# Changing a minibinder against a PBP domain-containing protein

Our target is a PBP domain-containing protein from Alteromonadaceae.

The target's sequence: MIREVKRISKSGWLLGIALCCSVILPLRAQEVVSEVQVIVSDSINLDELSAAQLRRIFTMRQRQWPSGEPIKVYVLPNQDPLHQHFTKSQLSMFPYQLERLWNKLVYSGLSERPLEVYSQDQMLKAIGATPGAIGYLSKEIVLEGRGVKKLSVVKGDSHD

The starting binder's sequence: SEEMIEYYRKQAEKLLEEIKKEVKNEDDAELYEDHVEDYKDVVQNPEADEKFYEERVEFLKDVLKKLKQ

Here is the predicted structure of the unmutated complex.
């Protein structure tokens, strides 16, 4: 039927044009990027980490603080915009790379997955209640009086 | 297009070689190796299109910049 072929061709072109016009919606997401602060339990006697040290901790390759206290790593879900921003900007990794690395370490018996929380409020509460805990929050969140403190992440410090 | 994908593959491989030259310690080596492994997975992924490769190239530029700091 010639009508079937004609209809498919015409519809394909019109749909392509309409999709281009509707792409504007994804551009709005760029306006919601928040700066990130790394936070730890007040039990941790450190004020700063290098980017490399942070990466070892969040890749679960380092499981103890220098004191020997176990590190309790908390993360937001893989699709959370803050998690994606943190992983890219602070760890120099894509979120899917990090997820795959955790799975590889678990499969080989070398490490564990991080503990998952489902909101920034849960992140703050979990870290404040857990000795040895580390995580991250938007810089907008006030930390005073919550059993947590901010760590400074320094660049290029430990080797030069 | 396949031509643009090949262009970005060459750019990514060049960037990975440059990153390798900037490795100063074991932590840099781990980061480099993680990105080499990611690149191998990207090359084997039939769903990887032109934009997927472009994003990886731009990200590797950022990695190289951070290692030079």
């Amino acid at each position: 039927m010639i009508r079937e072929v004609k209809r498919i061709s015409k519809s394909g072109w019109l749909l392509g044009i309409a999709l281009c016009c509707s792409v504007i919606l994804p551009l709005r997401a760029q306006e919601v990027v928040s700066e990130v602060q790394v936070i730890v339990s007040d039990s941790i006697n450190l004020d700063e980490l290098s980017a490399a040290q942070l990466r070892r901790i969040f890749t679960m390759r380092q499981r103890q603080w220098p004191s020997g206290e176990p590190i309790k790593v908390y993360v937001l879900p893989n699709q959370d915009p803050l998690h994606q921003h943190f992983t890219k900007s602070q760890l120099s990794m894509f979120p899917y790379q990090l997820e795959r690395l955790w799975n590889k370490l678990v499969y080989s018996g070398l490490s564990e997955r991080p503990l998952e929380v489902y909101s920034q409020d849960q992140m703050l509460k979990a870290i404040g209640a857990t000795p040895g805990a580390i995580g991250y929050l938007s810089k907008e969140i006030v930390l005073e009086g919550r059993g947590v403190k901010k760590l400074s992440v320094v660049k290029g410090d430990s080797h030069d | 297009s396949e031509e643009m994908i090949e262009y970005y593959r060459k750019q990514a491989e060049k960037l990975l070689e440059e990153i390798k030259k900037e490795v100063k310690n074991e932590d840099d080596a781990e980061l480099y190796e993680d990105h080499v492994e990611d690149y191998k997975d990207v090359v084997q992924n039939p769903e990887a299109d032109e934009k997927f490769y472009e994003e990886r190239v731009e990200f590797l530029k950022d990695v190289l910049k951070k290692l030079k700091q």

Every structure and outcome we discuss is computed, and none has been checked by experiment.

## E55D/R56E

We begin with E55D/R56E, on the binder's third helix. Glu55 only grazes the target's Phe94, while binder Arg56 lies against Phe94 and Tyr96 and hydrogen-bonds to the tyrosine.

The calculation strongly disfavors this mutant, and no reliable pose emerges. Losing the arginine's contacts with the aromatic rings may matter in this setting, but we cannot separate the two changes. The starting design remains our incumbent, the one to beat.

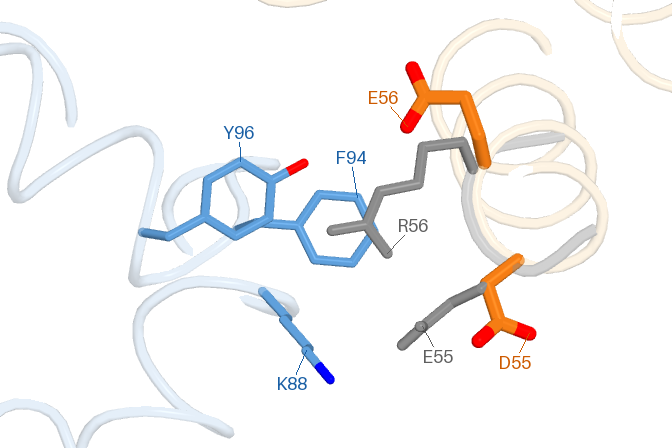
E55D/R56E laid onto the earlier pose near target Lys88, Phe94 and Tyr96, with old side chains gray, new ones orange and target residues blue. Here and below, any dashes link polar atoms that lie close in one sampled model; the text follows the consensus of the predictions, so the two can differ.

## F59Y

On the same helix, F59Y adds a hydroxyl to a ring that nestles among the target's Lys88, Ser92, Met93 and Phe94.

The modelled interface deteriorates sharply, leaving no credible placement for the binder. Perhaps the site has neither room nor a partner for that hydroxyl. We keep Phe59.

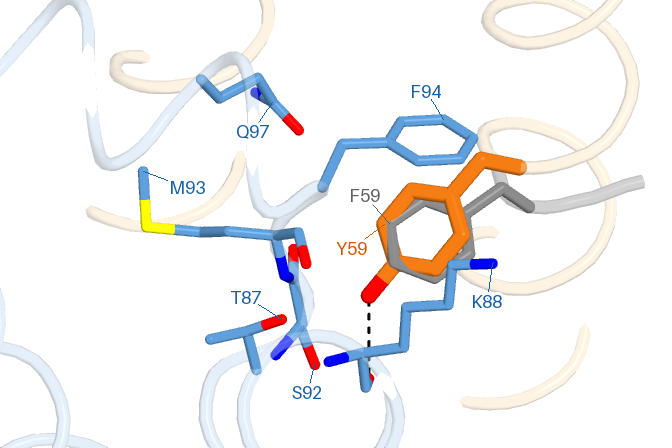
F59Y among target Lys88, Ser92, Met93 and Phe94.

## H35Y/D38L

Now take H35Y/D38L, on the second helix. His35 hydrogen-bonds to the backbone of target Ser92. Asp38 rests against the target's Tyr96 and Gln97, with a hydrogen bond to Tyr96 and a salt bridge to Arg100.

The predicted effect is strongly negative, again without a dependable pose. Leucine cannot make the aspartate's polar bonds, and tyrosine would put its donor farther out than histidine does. Either could be responsible, and neither is kept.

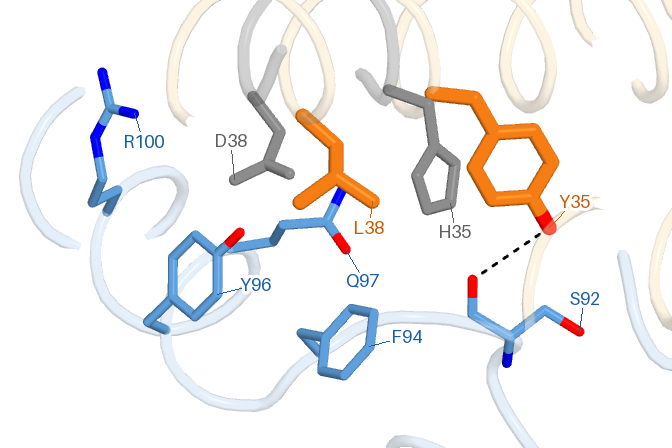
H35Y/D38L beside target Ser92, Tyr96, Gln97 and Arg100.

## E55H/F59N

E55H/F59N alters both the glutamate at the edge of target Phe94 and the ring that sits against target Lys88, Ser92, Met93 and Phe94.

Predicted affinity is about the same, so the incumbent stays. But the binder adopts a different pose: His55 contacts and hydrogen-bonds to target Ser92, and Asn59 just brushes target Arg55. We are comparing different arrangements, so this tells us little about asparagine in the original site.

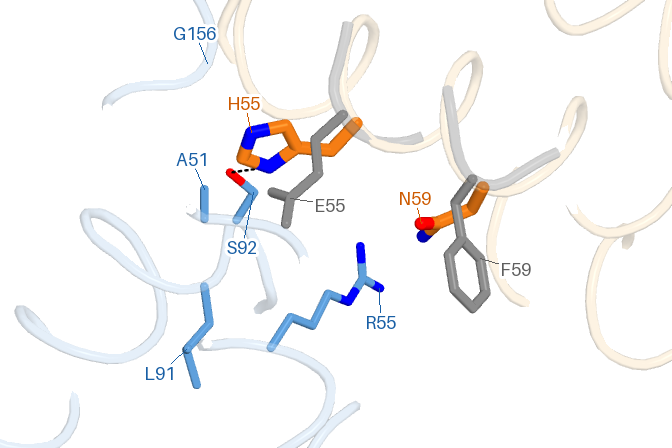
E55H/F59N with the old binder laid onto the new pose, near target Arg55, Leu91 and Ser92.

## D38N

D38N removes a charge while preserving shape. Recall that the binder's Asp38 touches target Tyr96 and Gln97, hydrogen-bonds to Tyr96 and pairs with Arg100.

This mutant is favored by the calculation and becomes the incumbent. Asn38 keeps the packing and the hydrogen bond, giving up the salt bridge. Why should that help? Plausibly a neutral side chain costs less to take out of water here, particularly as binder Asp41 already offers Arg100 a charged partner.

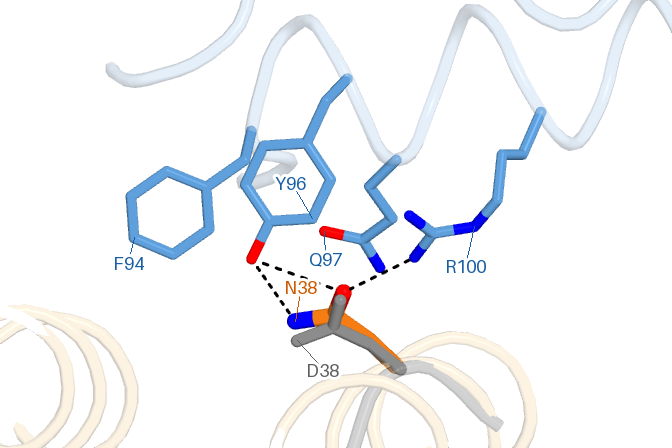
D38N with target Phe94, Tyr96, Gln97 and Arg100.

## H35Q

With Asn38 in place, H35Q replaces the histidine that bonds to the backbone of target Ser92.

The change is predicted to destabilize the complex greatly, and we drop it. Gln35 still makes that hydrogen bond, yet binder Leu31 loses touch with Ser92, and Asn38 no longer packs against target Tyr96. The histidine ring may therefore help seat the helix in a way that a flexible amide cannot.

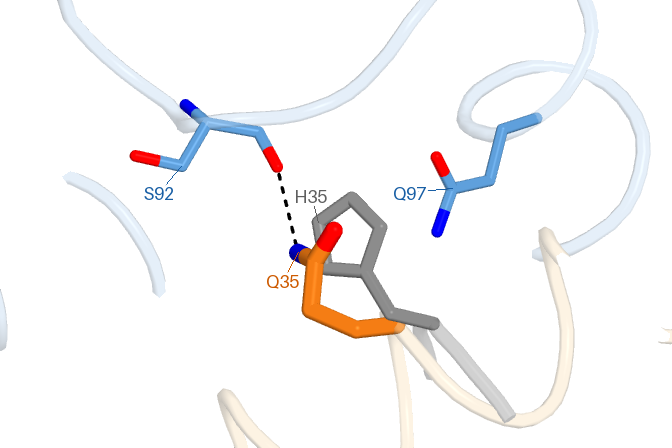
H35Q next to target Ser92 and Gln97.

## E55D/F59M

Back on the third helix, E55D/F59M shortens the glutamate that skims target Phe94 and replaces the ring lodged among target Lys88, Ser92, Met93 and Phe94.

The modelled interface improves, and both changes go forward. Met59 reaches the same neighbors as the phenylalanine, and Asp55 now sits against Phe94. A flexible hydrophobic chain may fit this site more comfortably than a rigid ring, although this pair alone cannot assign the credit.

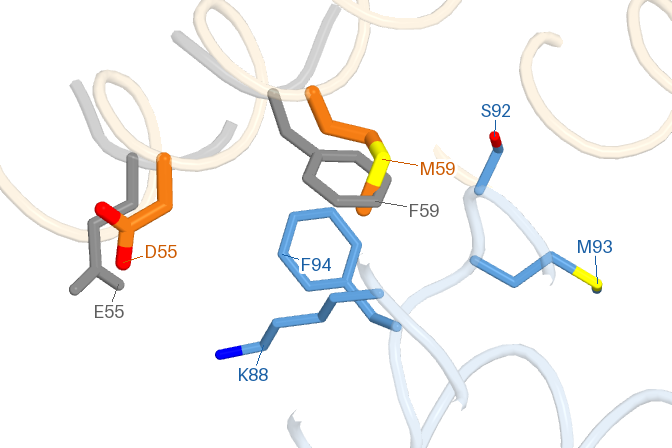
E55D/F59M against target Lys88, Ser92, Met93 and Phe94.

## H35Q alongside Asp55 and Met59

We meet H35Q again on the new incumbent, where His35 still bonds to the backbone of target Ser92.

Predicted affinity is much lower. This time Gln35 finds no lasting contact and the pose shifts. Binder Glu30 loses its packing and salt bridge with target Arg61, and the backbone of binder Asp34 loses a hydrogen bond to target Gln97. His35 seems to position much of its helix, and it stays.

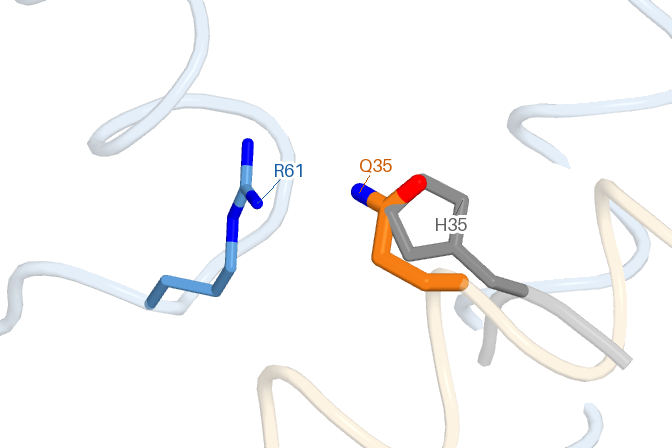
H35Q with the old binder laid onto the new pose, showing target Arg61.

## R56Y/M59I

R56Y/M59I replaces binder Arg56, which packs against target Phe94 and Tyr96 and bonds to the latter, and Met59, which spans target Lys88, Ser92, Met93 and Phe94.

The calculation disfavors the pair by a wide margin, so we discard it. Tyr56 has no stable partner, and Ile59 retains only Lys88 and Phe94. Binder Phe52 picks up Phe94, but Asn38 loses its hold on Tyr96. Short, branched isoleucine probably lacks methionine's reach, though the tyrosine may share the blame.

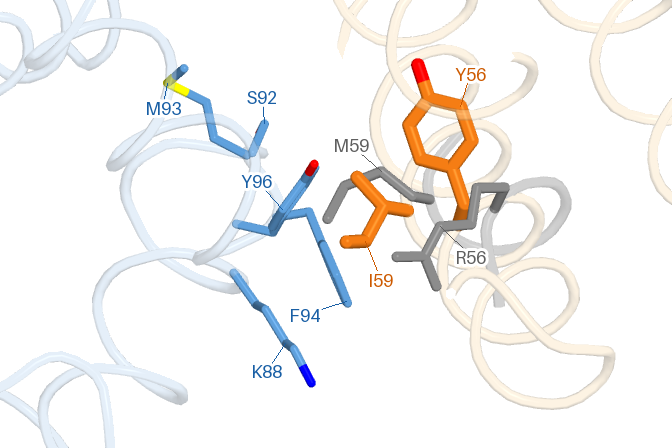
R56Y/M59I near target Lys88, Ser92, Met93, Phe94 and Tyr96.

## F52T

F52T puts a small polar residue in place of a third-helix ring that makes only glancing contact with target Tyr96.

The modelled interface deteriorates badly, and Phe52 stays. Thr52 contacts target Phe94 in a shifted pose. Binder Glu30 loses its packing on target Arg61 and engages target Arg56; binder Asp34 pairs with target Arg55 but loses its backbone bond to Gln97; and binder Leu31 leaves Arg55. The ring may support the binder's shape or orientation more than its light contact suggests.

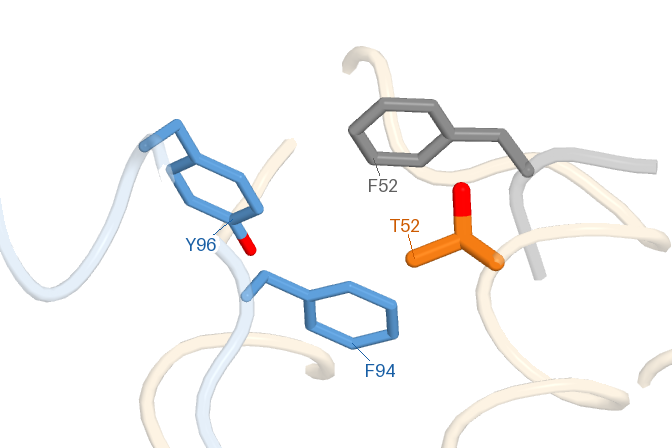
F52T beside target Phe94 and Tyr96.

## E37Q/D41T/F52I

In E37Q/D41T/F52I, two second-helix acids change along with that ring. Glu37 forms a salt bridge with target Lys104, Asp41 forms one with target Arg100, and Phe52 brushes target Tyr96.

The predicted effect is negative, and the incumbent stands. Gln37 hardly reaches Arg100, while Thr41 and Ile52 make no persistent contact. Losing the charge pairs is a reasonable explanation, but so is losing the ring.

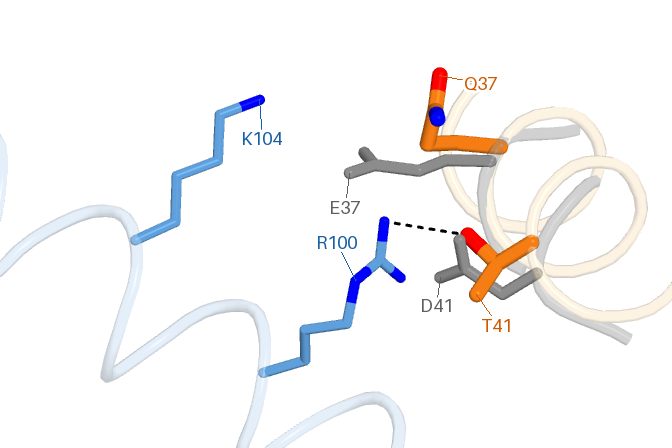
E37Q and D41T facing target Arg100 and Lys104.

## D27W/F52L/Q69E

D27W/F52L/Q69E ranges across the binder. Asp27, on the second helix, touches target Ala52 and pairs with target Arg56. Phe52 skims target Tyr96, and the terminal Gln69 leans on target Lys155.

Predicted affinity is lower, so none of these is kept. Trp27 packs against Ala52 and Arg56 but cannot form a salt bridge, and neither Leu52 nor Glu69 holds a contact. The added bulk apparently fails to repay the combined losses.

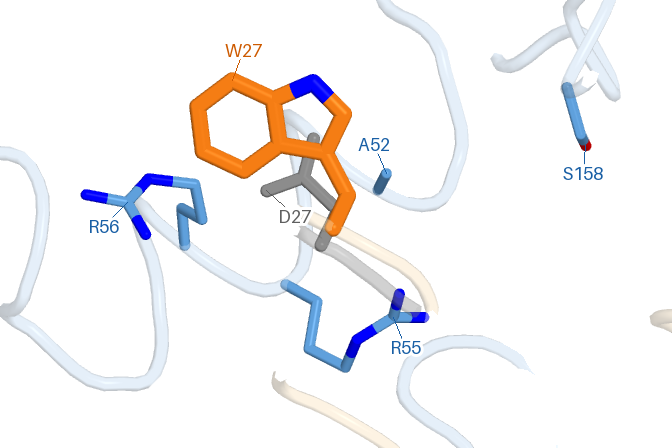
D27W near target Ala52, Arg55 and Arg56.

## H35A

H35A trims the side chain that bonds to the backbone of target Ser92 down to a methyl group.

The calculation disfavors it, and we retain the histidine. Ala35 makes no sustained contact. Binder Asp34 gains a salt bridge to target Arg55, and Asn38 trades packing on target Tyr96 for Phe94. The penalty is milder than with glutamine, which suggests that a poorly fitting side chain here can cost more than an empty space.

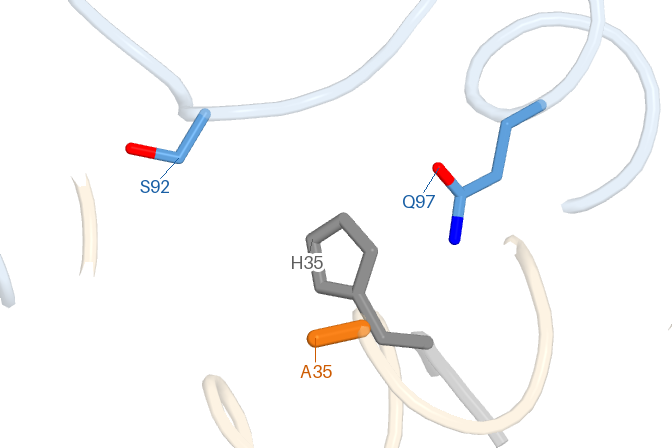
H35A next to target Ser92 and Gln97.

## E33D/N38F/R56E

Consider E33D/N38F/R56E. Binder Glu33 has no regular contact with the target. Asn38 packs against target Tyr96 and Gln97, binder Arg56 against Phe94 and Tyr96, and both hydrogen-bond to Tyr96.

Together these changes are predicted to stabilize the complex, giving us a new incumbent. Phe38 lies against target Met93, Gln97 and Leu101, and Glu56 hydrogen-bonds to Gln97. Asp33 stays out of the interface, and binder Asp34 loses its backbone bond to Gln97.

The ring probably gains by covering the hydrophobic Met93 and Leu101, though no change is isolated. Notice that Asp55 and Glu56, so strongly disfavored in the starting design, now coexist. Their value evidently depends on their neighbors.

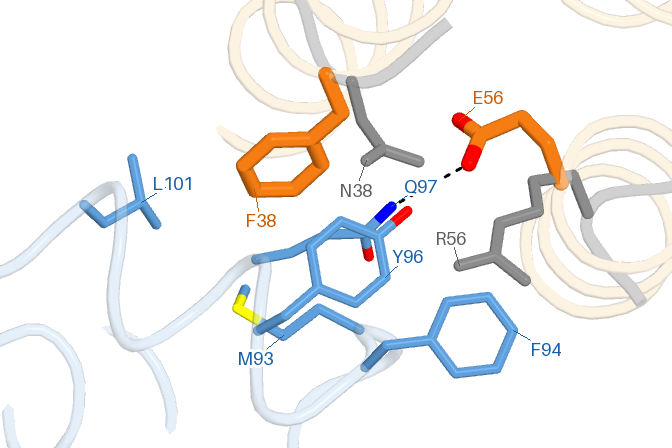
N38F and R56E with target Met93, Phe94, Tyr96, Gln97 and Leu101.

## V63L

V63L enlarges a third-helix residue that only just reaches target Ser92.

The predicted effect is essentially neutral, so Val63 stays. Leu63 is equally marginal, although binder Lys66 gains a hydrogen bond to the backbone of target Lys88. The extra carbon seems to find little to cover.

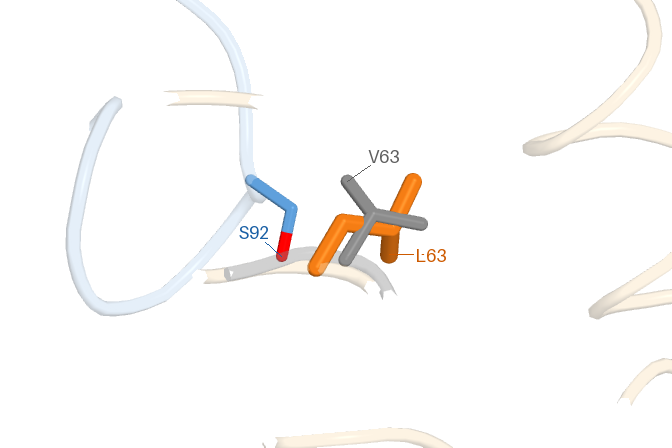
V63L beside target Ser92.

## E30A/E37D/E56D

E30A/E37D/E56D alters three glutamates. In the incumbent, Glu30 forms salt bridges with target Arg56 and Arg61, Glu37 grazes target Lys104, and Glu56 bonds to target Gln97.

The calculation shows no real preference, and we keep the incumbent. Ala30 loses contact, Asp37 still grazes Lys104, and Asp56 only brushes target Phe94 and Gln97. The lost bonds appear dispensable, perhaps because water competes well for exposed polar groups.

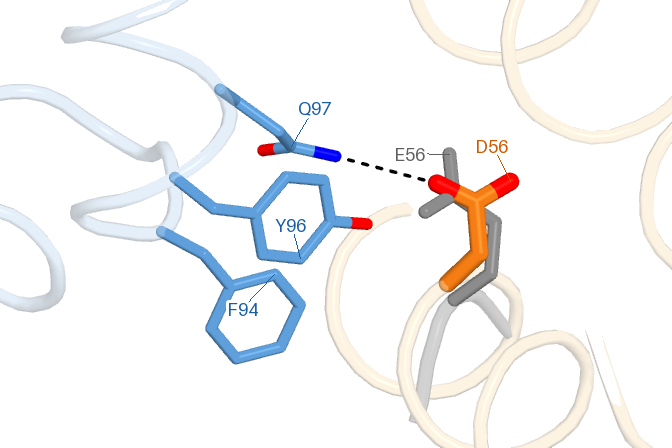
E56D near target Phe94, Tyr96 and Gln97.

## D55E

D55E restores the original residue where the binder's Asp55 now packs against target Phe94.

Predicted affinity is practically unchanged, and Asp55 stays. Glu55 makes only a faint contact with Phe94, apparently at little cost. This points to Met59 as the likelier source of the gain from E55D/F59M, although the surroundings have since changed.

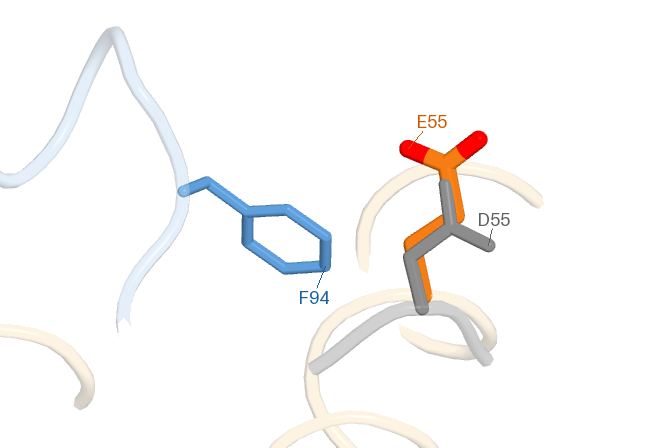
D55E beside target Phe94.

## D27L/F38Y

D27L/F38Y changes binder Asp27, which touches target Ala52 and lies near the like-charged target Asp157, and Phe38, which rests on target Met93, Gln97 and Leu101.

The pair is strongly disfavored, with no trustworthy pose, and is set aside. A hydroxyl may be hard to accommodate against the hydrophobic patch, echoing F59Y, but we cannot rule out Leu27 as the cause.

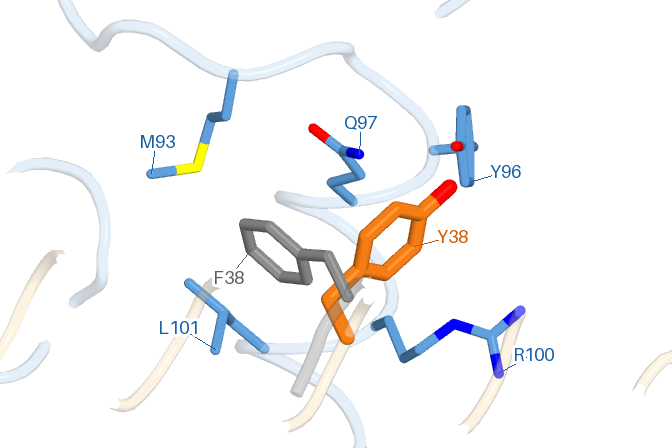
F38Y laid onto the earlier pose, among target Met93, Tyr96, Gln97, Arg100 and Leu101.

## The resulting design

The best design overall carries E33D/D38F/E55D/R56E/F59M. The calculation strongly favors it over the start and models its interface with confidence.

Its sequence: SEEMIEYYRKQAEKLLEEIKKEVKNEDDAELYDDHVEFYKDVVQNPEADEKFYEDEVEMLKDVLKKLKQ

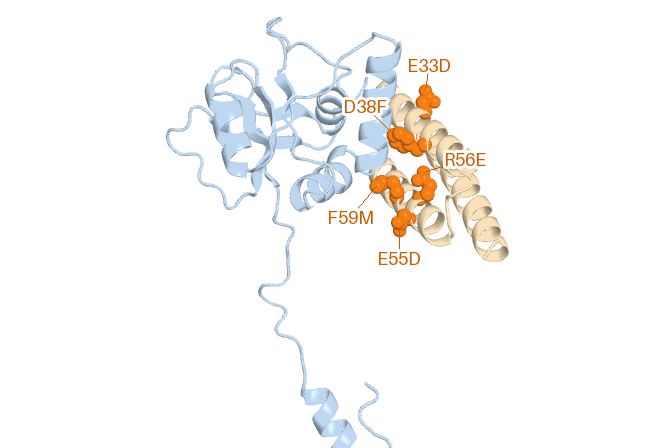
The whole final complex, with the target pale blue, the binder pale orange and side chains that differ from the start as orange spheres.

## What this target wants

The predictions favor a binder whose second and third helices cover the target from Lys88 to Leu101. At binder position 35 they favor histidine, bonded to the backbone of target Ser92. At 38, they prefer neutral asparagine to aspartate, and the best design puts phenylalanine against target Met93, Gln97 and Leu101. At 59, they favor a hydrophobic side chain with reach, such as methionine, among target Lys88, Ser92, Met93 and Phe94. Phe52, beside target Tyr96, is worth keeping, since every mutant replacing it is disfavored.

Around this center, binder Asp34 and Asp41 pair with target Arg61 and Arg100, Leu31 rests on target Arg55, and Lys66 bonds to target Ser89 and Ser92, though none is tested alone. Binder positions 30, 37, 55 and 63 tolerate some variation, and an acid at 56 is accepted in the design containing Phe38.

The calculations argue against replacing His35 or Phe52 and against tyrosine at 59. Less certainly, because other changes accompany them, they also discourage tyrosine at 38, isoleucine at 59, hydrophobic residues at 27, and removing the charges at 37 and 41 together.